# Mutating a nanobody against a DUF2218 protein

The target is a DUF2218 domain-containing protein from Brevibacterium.

Target sequence: MTEDNAAVAQTPETPTSPVNHHIPHTVESRALVPTERPGRYGKQLAAHMGRKVPATWDEVTQTGVITFFDEAARARLAATDDGLDMTMTAIDAAALDRFEWVLGIHLIRFGAREDMECHWIRSDGAPGTSQTPHDLEERAKEKAAQKEAAQQQES

Starting nanobody, numbered sequentially rather than by an antibody scheme: QVQLQESGGGLVQAGGSLRLSCAASGSDGEIFFMDWDRQAPGKQRELVATIFPQDYAYYADSVKGRFTISRDNAKNTVYLQMNSLKPEDTAVYYCNAEIAGDDGGFYDYWGQGTQVTVSS

Computed backbone of the complex, before any changes:
Amino acid sequence: MTEDNAAVAQTPETPTSPVNHHIPHTVESRALVPTERPGRYGKQLAAHMGRKVPATWDEVTQTGVITFFDEAARARLAATDDGLDMTMTAIDAAALDRFEWVLGIHLIRFGAREDMECHWIRSDGAPGTSQTPHDLEERAKEKAAQKEAAQQQES
Amino acid sequence: QVQLQESGGGLVQAGGSLRLSCAASGSDGEIFFMDWDRQAPGKQRELVATIFPQDYAYYADSVKGRFTISRDNAKNTVYLQMNSLKPEDTAVYYCNAEIAGDDGGFYDYWGQGTQVTVSS
Repeated sequence: MTEDNAAVAQTPETPTSPVNHHIPHTVESRALVPTERPGRYGKQLAAHMGRKVPATWDEVTQTGVITFFDEAARARLAATDDGLDMTMTAIDAAALDRFEWVLGIHLIRFGAREDMECHWIRSDGAPGTSQTPHDLEERAKEKAAQKEAAQQQES
Repeated sequence: QVQLQESGGGLVQAGGSLRLSCAASGSDGEIFFMDWDRQAPGKQRELVATIFPQDYAYYADSVKGRFTISRDNAKNTVYLQMNSLKPEDTAVYYCNAEIAGDDGGFYDYWGQGTQVTVSS
């Protein structure tokens, strides 16, 4: 897979990526996901997201960083004795909602055999989002219903 | 066996438009992410656009404002509307889909590619 190093492409505009000084992150959430394999899942999550957004995993520190879409959000991953620890900062609550979901849904699918659940807790005391195996089942039901409706309309 | 079939490529003059389509067949699993990548001769393949669940989209800086990705979940189809095309957009465009399997896993599928050529 050749998902890295877009800067080598020599774009006609200045290829400098802005650092985060233009868009302050003002909100934060955290999820600690219990697992016996936090390093494996953290690395898998960073590598997978790295196909779409800037992401790194450090094998020595067992930590990673994922930076979403013009730095609207940034996630920091750490393998710990208690599981995979994920902290996210974002420009606003809407970005937290979106990227908690993106990150959590991939993780719980990777860890489906462990019945993983991802529950985010906001640092300001507000409820965060959650991603669970039930959510995956409900999405599958919605897709099946949409397909049946489309097939009936075509007949 | 899941198959991805791209269509809509071709030759177009600079400033023109094309609409690519990618239809997934052979699976009833939920399609989570769908991407368009491209590869110009002698270059590495690069992400052009991706569409996440709930219709959030990401674009490479080189195409922002000119390209729009969309999806039709009932038809398992993703589209890439390409406007204001430039010669540097010339590449083979590949569709990729991440599809949930019956066993709870994720499976990535790639299409064969469709050529887009933008003449100056």

All binding outcomes here are judged from predicted structures, so both are computed rather than measured.

1. The candidate with F33A, Y58F and G104A is predicted to bind about as well as the starting nanobody. In CDR1, F33 rests against target K52, V102 and H106, whereas alanine only grazes K52. In CDR2, F58 keeps the contact with target F69 and adds R98 and F99, while A104 in CDR3 stays peripheral. The binder shifts and makes other contacts, which may offset the lost ring. The start remains the working design.

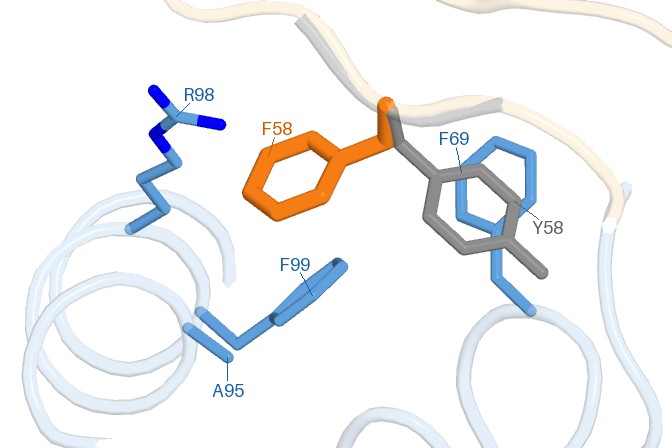
Y58F near target F69, R98 and F99, with the old binder laid onto the new pose, the old side chain gray, the new one orange and target residues blue. In every panel, a dashed line is a polar contact in that particular model; the text goes by what most predictions agree on, which may be fewer bonds.

2. With D28I and F106V applied, predicted binding is reduced. Binder D28 in CDR1 only brushes target K143 and K147, while F106 in CDR3 lies against target H106, R109 and F110. The candidate has no reliable pose, and neither mutation can be blamed individually.

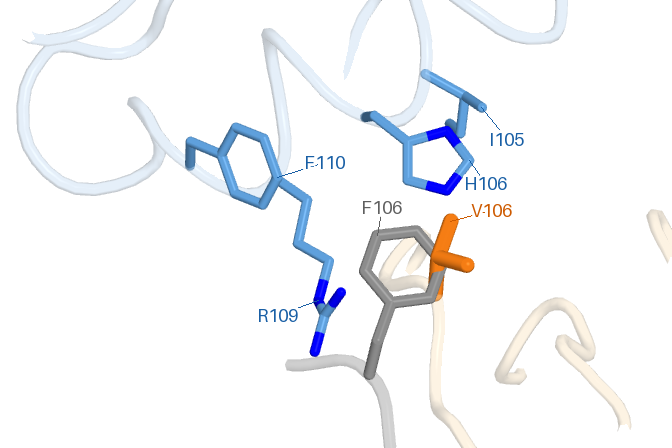
F106V beside target I105, H106, R109 and F110.

3. The D28R, F33T and Y56H mutant looks like a big step backward in the prediction. Threonine removes the ring at binder position 33, and histidine replaces a CDR2 tyrosine that leans on target R98 and F99. Disturbing both aromatic patches may be too much, though the new contacts are uncertain.

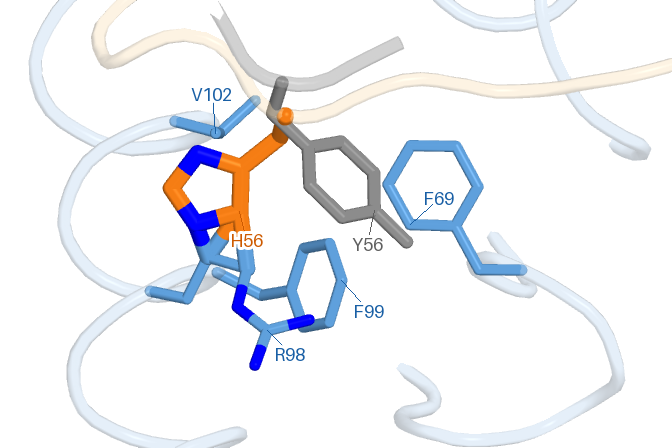
Y56H beside target F69, R98, F99 and V102.

4. For modelled binding, combining F33R, Y56D and E98D is strongly detrimental. Binder E98 in CDR3 hydrogen-bonds to target H48 and H106, and the shorter aspartate may not reach them. The other mutations put charges in place of packing rings, including a positive one near target K52. No dependable pose emerges to separate these possibilities.

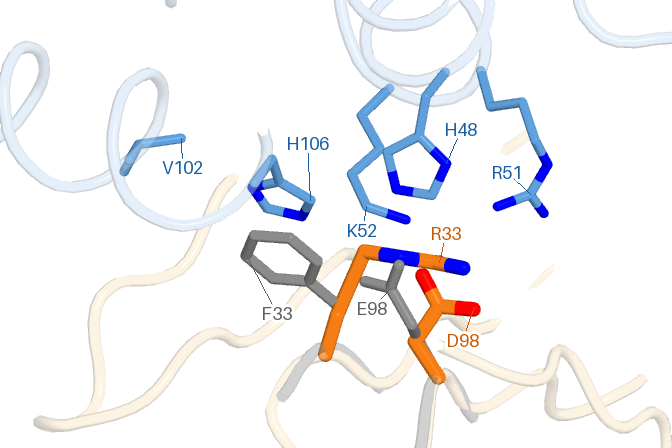
F33R and E98D laid onto the earlier pose, near target H48, K52, V102 and H106.

5. The F33Y and Y58R candidate behaves as a badly compromised binder in the prediction. One mutation adds a hydroxyl to the ring beside target V102, and the other puts a charged side chain where tyrosine meets target F69. With the binder's placement unresolved, either could be responsible.

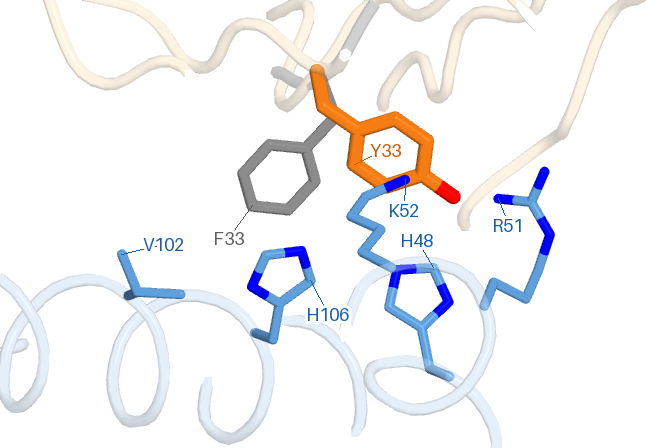
F33Y laid onto the earlier pose, near target K52, V102 and H106.

6. With Q54S applied, binding is expected to be maintained. This CDR2 glutamine only skims target R98 and W101, and serine makes no lasting contact in the shifted pose. The glutamine seems to contribute little here, and the mutation is not kept.

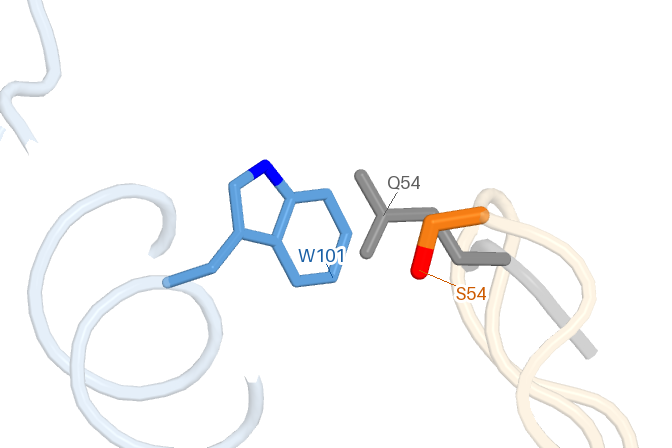
Q54S near target W101.

7. Honestly, the D28T and E98Y mutant looks like a major setback for predicted binding. Binder position 28 is peripheral, so suspicion falls on trading E98, the partner of target H48 and H106, for a bulky neutral ring. That remains an inference, since the mutations come together and yield no trustworthy pose.

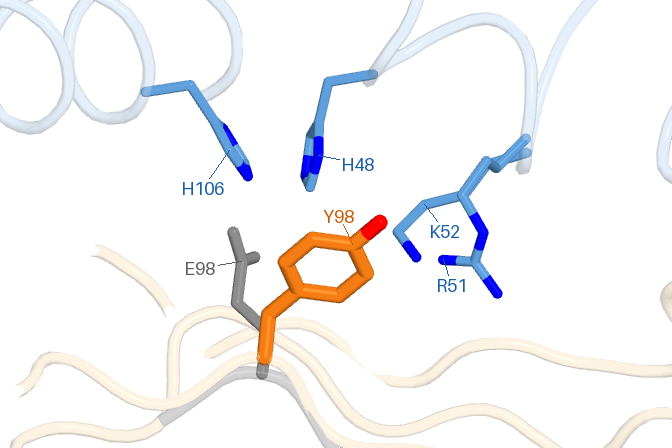
E98Y laid onto the earlier pose, near target H48, R51, K52 and H106.

8. For computed binding, Y58R alone is strongly detrimental. The binder gives up the tyrosine ring lying against target F69 and no longer settles into a clear position. In this background arginine apparently cannot replace that packing, which could also account for candidate 5.

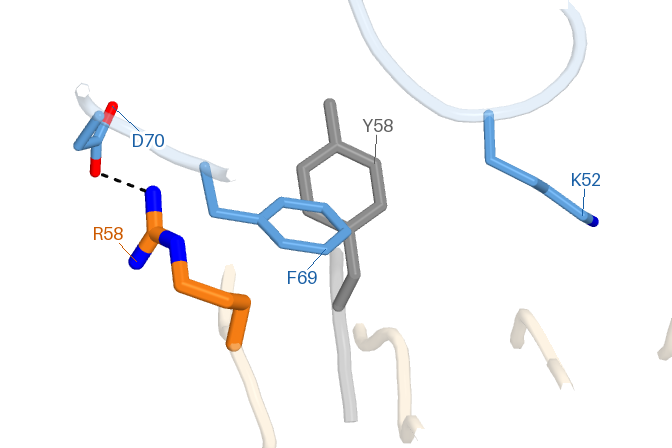
Y58R beside target K52, F69 and D70.

9. Variant F106D is modelled as a compromised binder, with no convincing pose. Aspartate might seem a natural partner for target R109, but the original phenylalanine also touches target H106 and F110. A small charged group probably covers that patch less well than a nonpolar one.

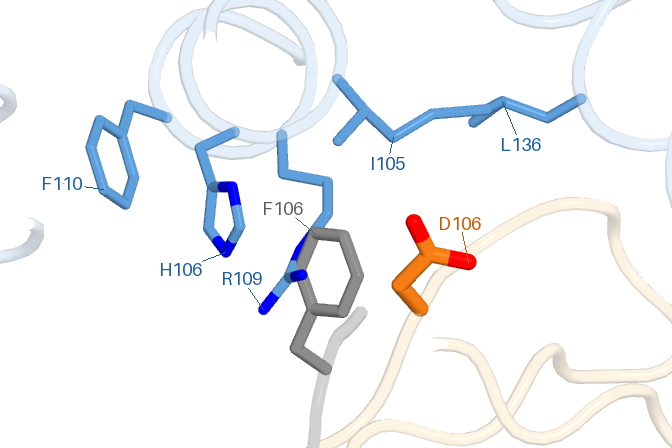
F106D beside target I105, H106, R109 and F110.

10. With D35E, Q54F and E98Q applied, predicted binding is sharply reduced. D35E lengthens the CDR1 side chain that forms a salt bridge with target K52, E98Q neutralizes the partner of target H48 and H106, and Q54F adds bulk near target W101. The polar contacts may need precise reach and charge, but the pose is too uncertain to tell.

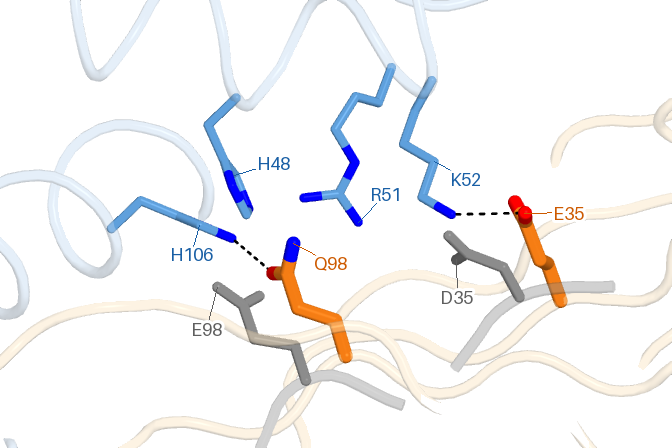
E98Q and D35E beside target H48, R51, K52 and H106.

11. The D28G, F33L and F52Y mutant looks like a large step backward in the model. Binder F52 in CDR2 sits against target F69 and V102, a greasy spot that may not welcome a hydroxyl. Glycine could also loosen CDR1, and leucine reshapes the packing at position 33. No reliable pose shows which matters.

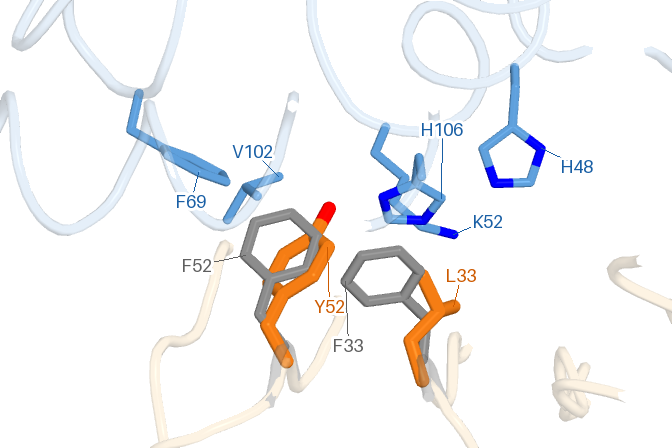
F52Y and F33L laid onto the earlier pose, near target K52, F69, V102 and H106.

12. For predicted binding, F52Q with Y56F is detrimental. Glutamine brings a polar amide to the position facing target F69 and V102, while binder position 56 keeps its ring and loses its hydroxyl. The amide seems the likelier problem, although the new contacts cannot be established.

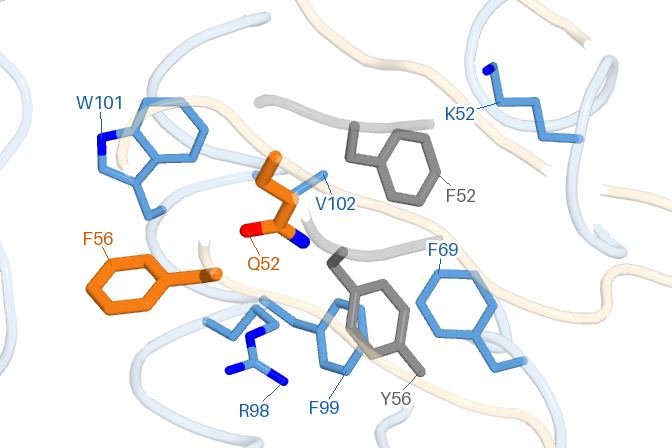
F52Q and Y56F beside target F69, R98, F99 and V102.

13. Variant F52L behaves as an improved binder in the prediction. Leucine stays against target V102 but lets go of F69, and the pose shifts so that binder F33 and T50 meet that ring instead. A smaller side chain that is still hydrophobic may let its neighbors settle closer. This candidate becomes the working design.

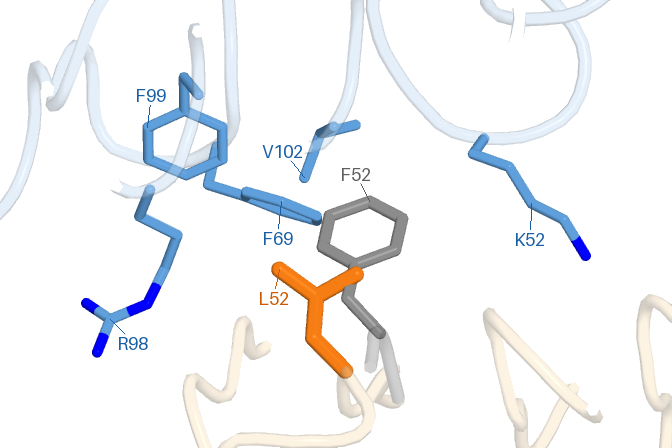
F52L beside target F69, R98, F99 and V102.

14. With Y58R, A100G and D103R applied, predicted binding is enhanced. Binder Y58 lies against target F69 and D70. In the new pose, arginine hydrogen-bonds to the backbone of target K52 and stretches along V53, P54 and F69. In CDR3, G100 loosens the contact with target R109, and R103 just reaches target A112. Binder F33 gains target M49, although binder K64 loses its salt bridge to target D70. Since Y58R does harm in candidate 8, its effect probably depends on L52, the CDR3 mutations or both. All three mutations are carried forward.

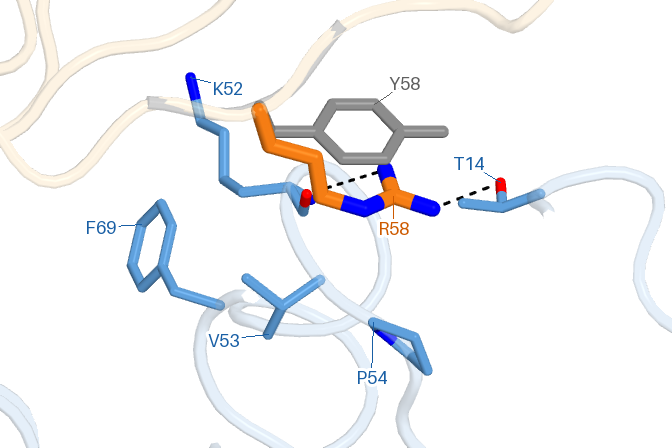
Y58R near target K52, V53, P54 and F69, with the old binder laid onto the new pose.

15. Honestly, the R58L mutant looks like a severe loss for modelled binding. Leucine touches target F69 and F99, but its side chain cannot hydrogen-bond to the K52 backbone, and the contacts with V53 and P54 disappear. As the pose moves, binder F33 also leaves target M49. Arginine's length and polar tip appear to anchor this arrangement, and R58 stays.

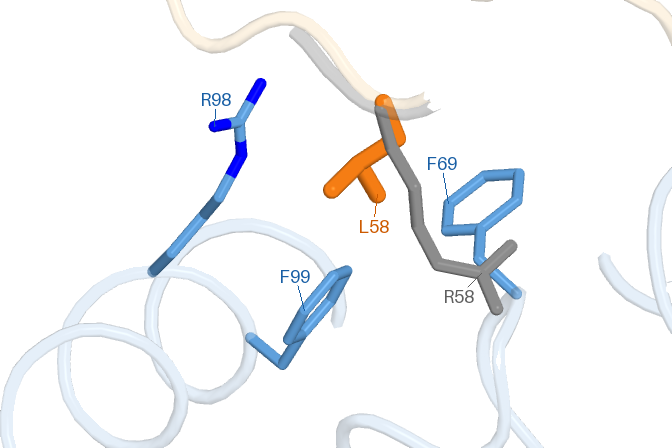
R58L near target F69, R98 and F99, with the old binder laid onto the new pose.

16. For computed binding, Q54A with F106V is beneficial. Alanine gives up a hydrogen bond to target R98 but still rests against it. Valine retains target H106, R109 and F110 and adds H48, while binder F32 gains target R109 and binder F33 gains target V102. Smaller nonpolar side chains may allow a closer fit, though neither is tested alone. Both join the working design.

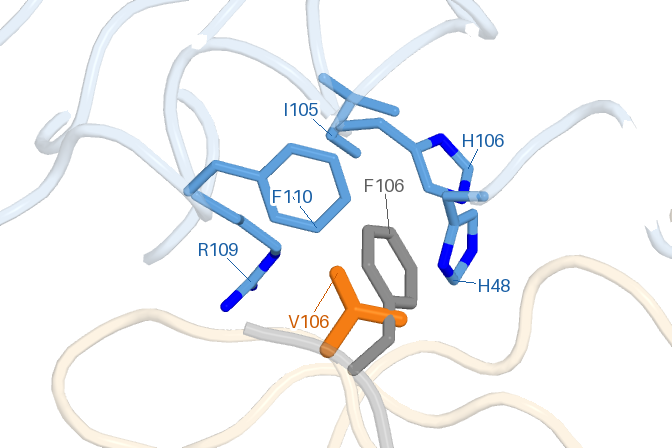
F106V beside target H48, H106, R109 and F110.

17. The D28I and P53L candidate is predicted to be an improved binder. In CDR2, proline only grazes target W101, whereas leucine nestles against both W101 and R98. The pose shifts, bringing binder L52 against target R98 and binder D55 into a salt bridge with it. Binder position 28 goes from no stable contact to brushing target K143. The contacts point toward P53L without isolating it, and both mutations are kept.

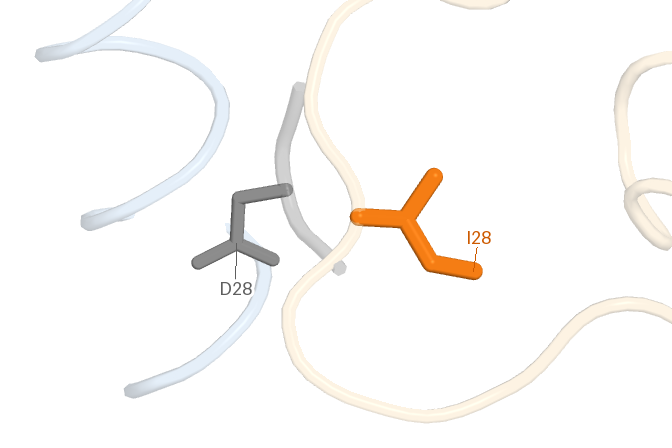
D28I, with the old binder laid onto the new pose and no target residue close enough to draw.

Candidate 17 is the best design overall, predicted to bind far better than the start and with a confidently modelled interface. It carries D28I, F52L, P53L, Q54A, Y58R, A100G, D103R and F106V.

Final sequence: QVQLQESGGGLVQAGGSLRLSCAASGSIGEIFFMDWDRQAPGKQRELVATILLADYARYADSVKGRFTISRDNAKNTVYLQMNSLKPEDTAVYYCNAEIGGDRGGVYDYWGQGTQVTVSS

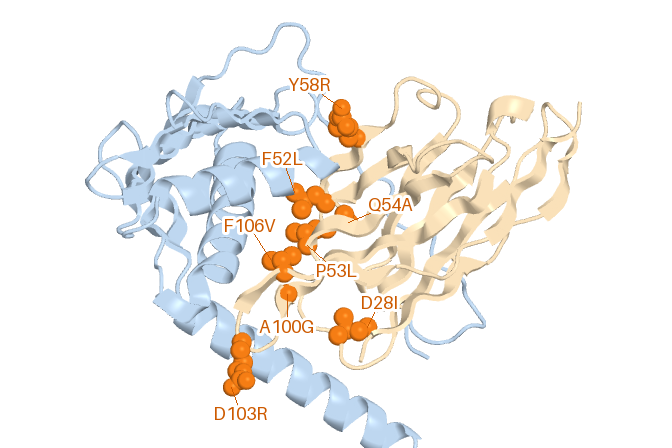
The final complex, with the target pale blue, the binder pale orange and side chains that differ from the start as orange spheres.

So what does this target want? The predictions favor hydrophobic coverage of target F69 and the helical surface from R98 to F110. Binder F32, F33 and Y56 supply rings, while L52, L53 and V106 supply aliphatic packing. Bigger is not always better: leucine beats phenylalanine at binder position 52 in a direct comparison.

Around that packing, the predictions favor specific polar partners. Binder D35 pairs with target K52, E98 with target H48 and H106, and D55 with target R98. Binder R58 reaches the target backbone at K52, but is favored only in the later background with L52, G100 and R103.

The predictions disfavor aspartate at binder position 106 and leucine in place of the established R58. Candidates with polar residues at 52, or with replacements for D35 or E98, also fare poorly, though always alongside other mutations. Such warnings depend on context: Y58R, F106V and D28I all appear in early losing candidates, yet all belong to the design with the best predicted binding.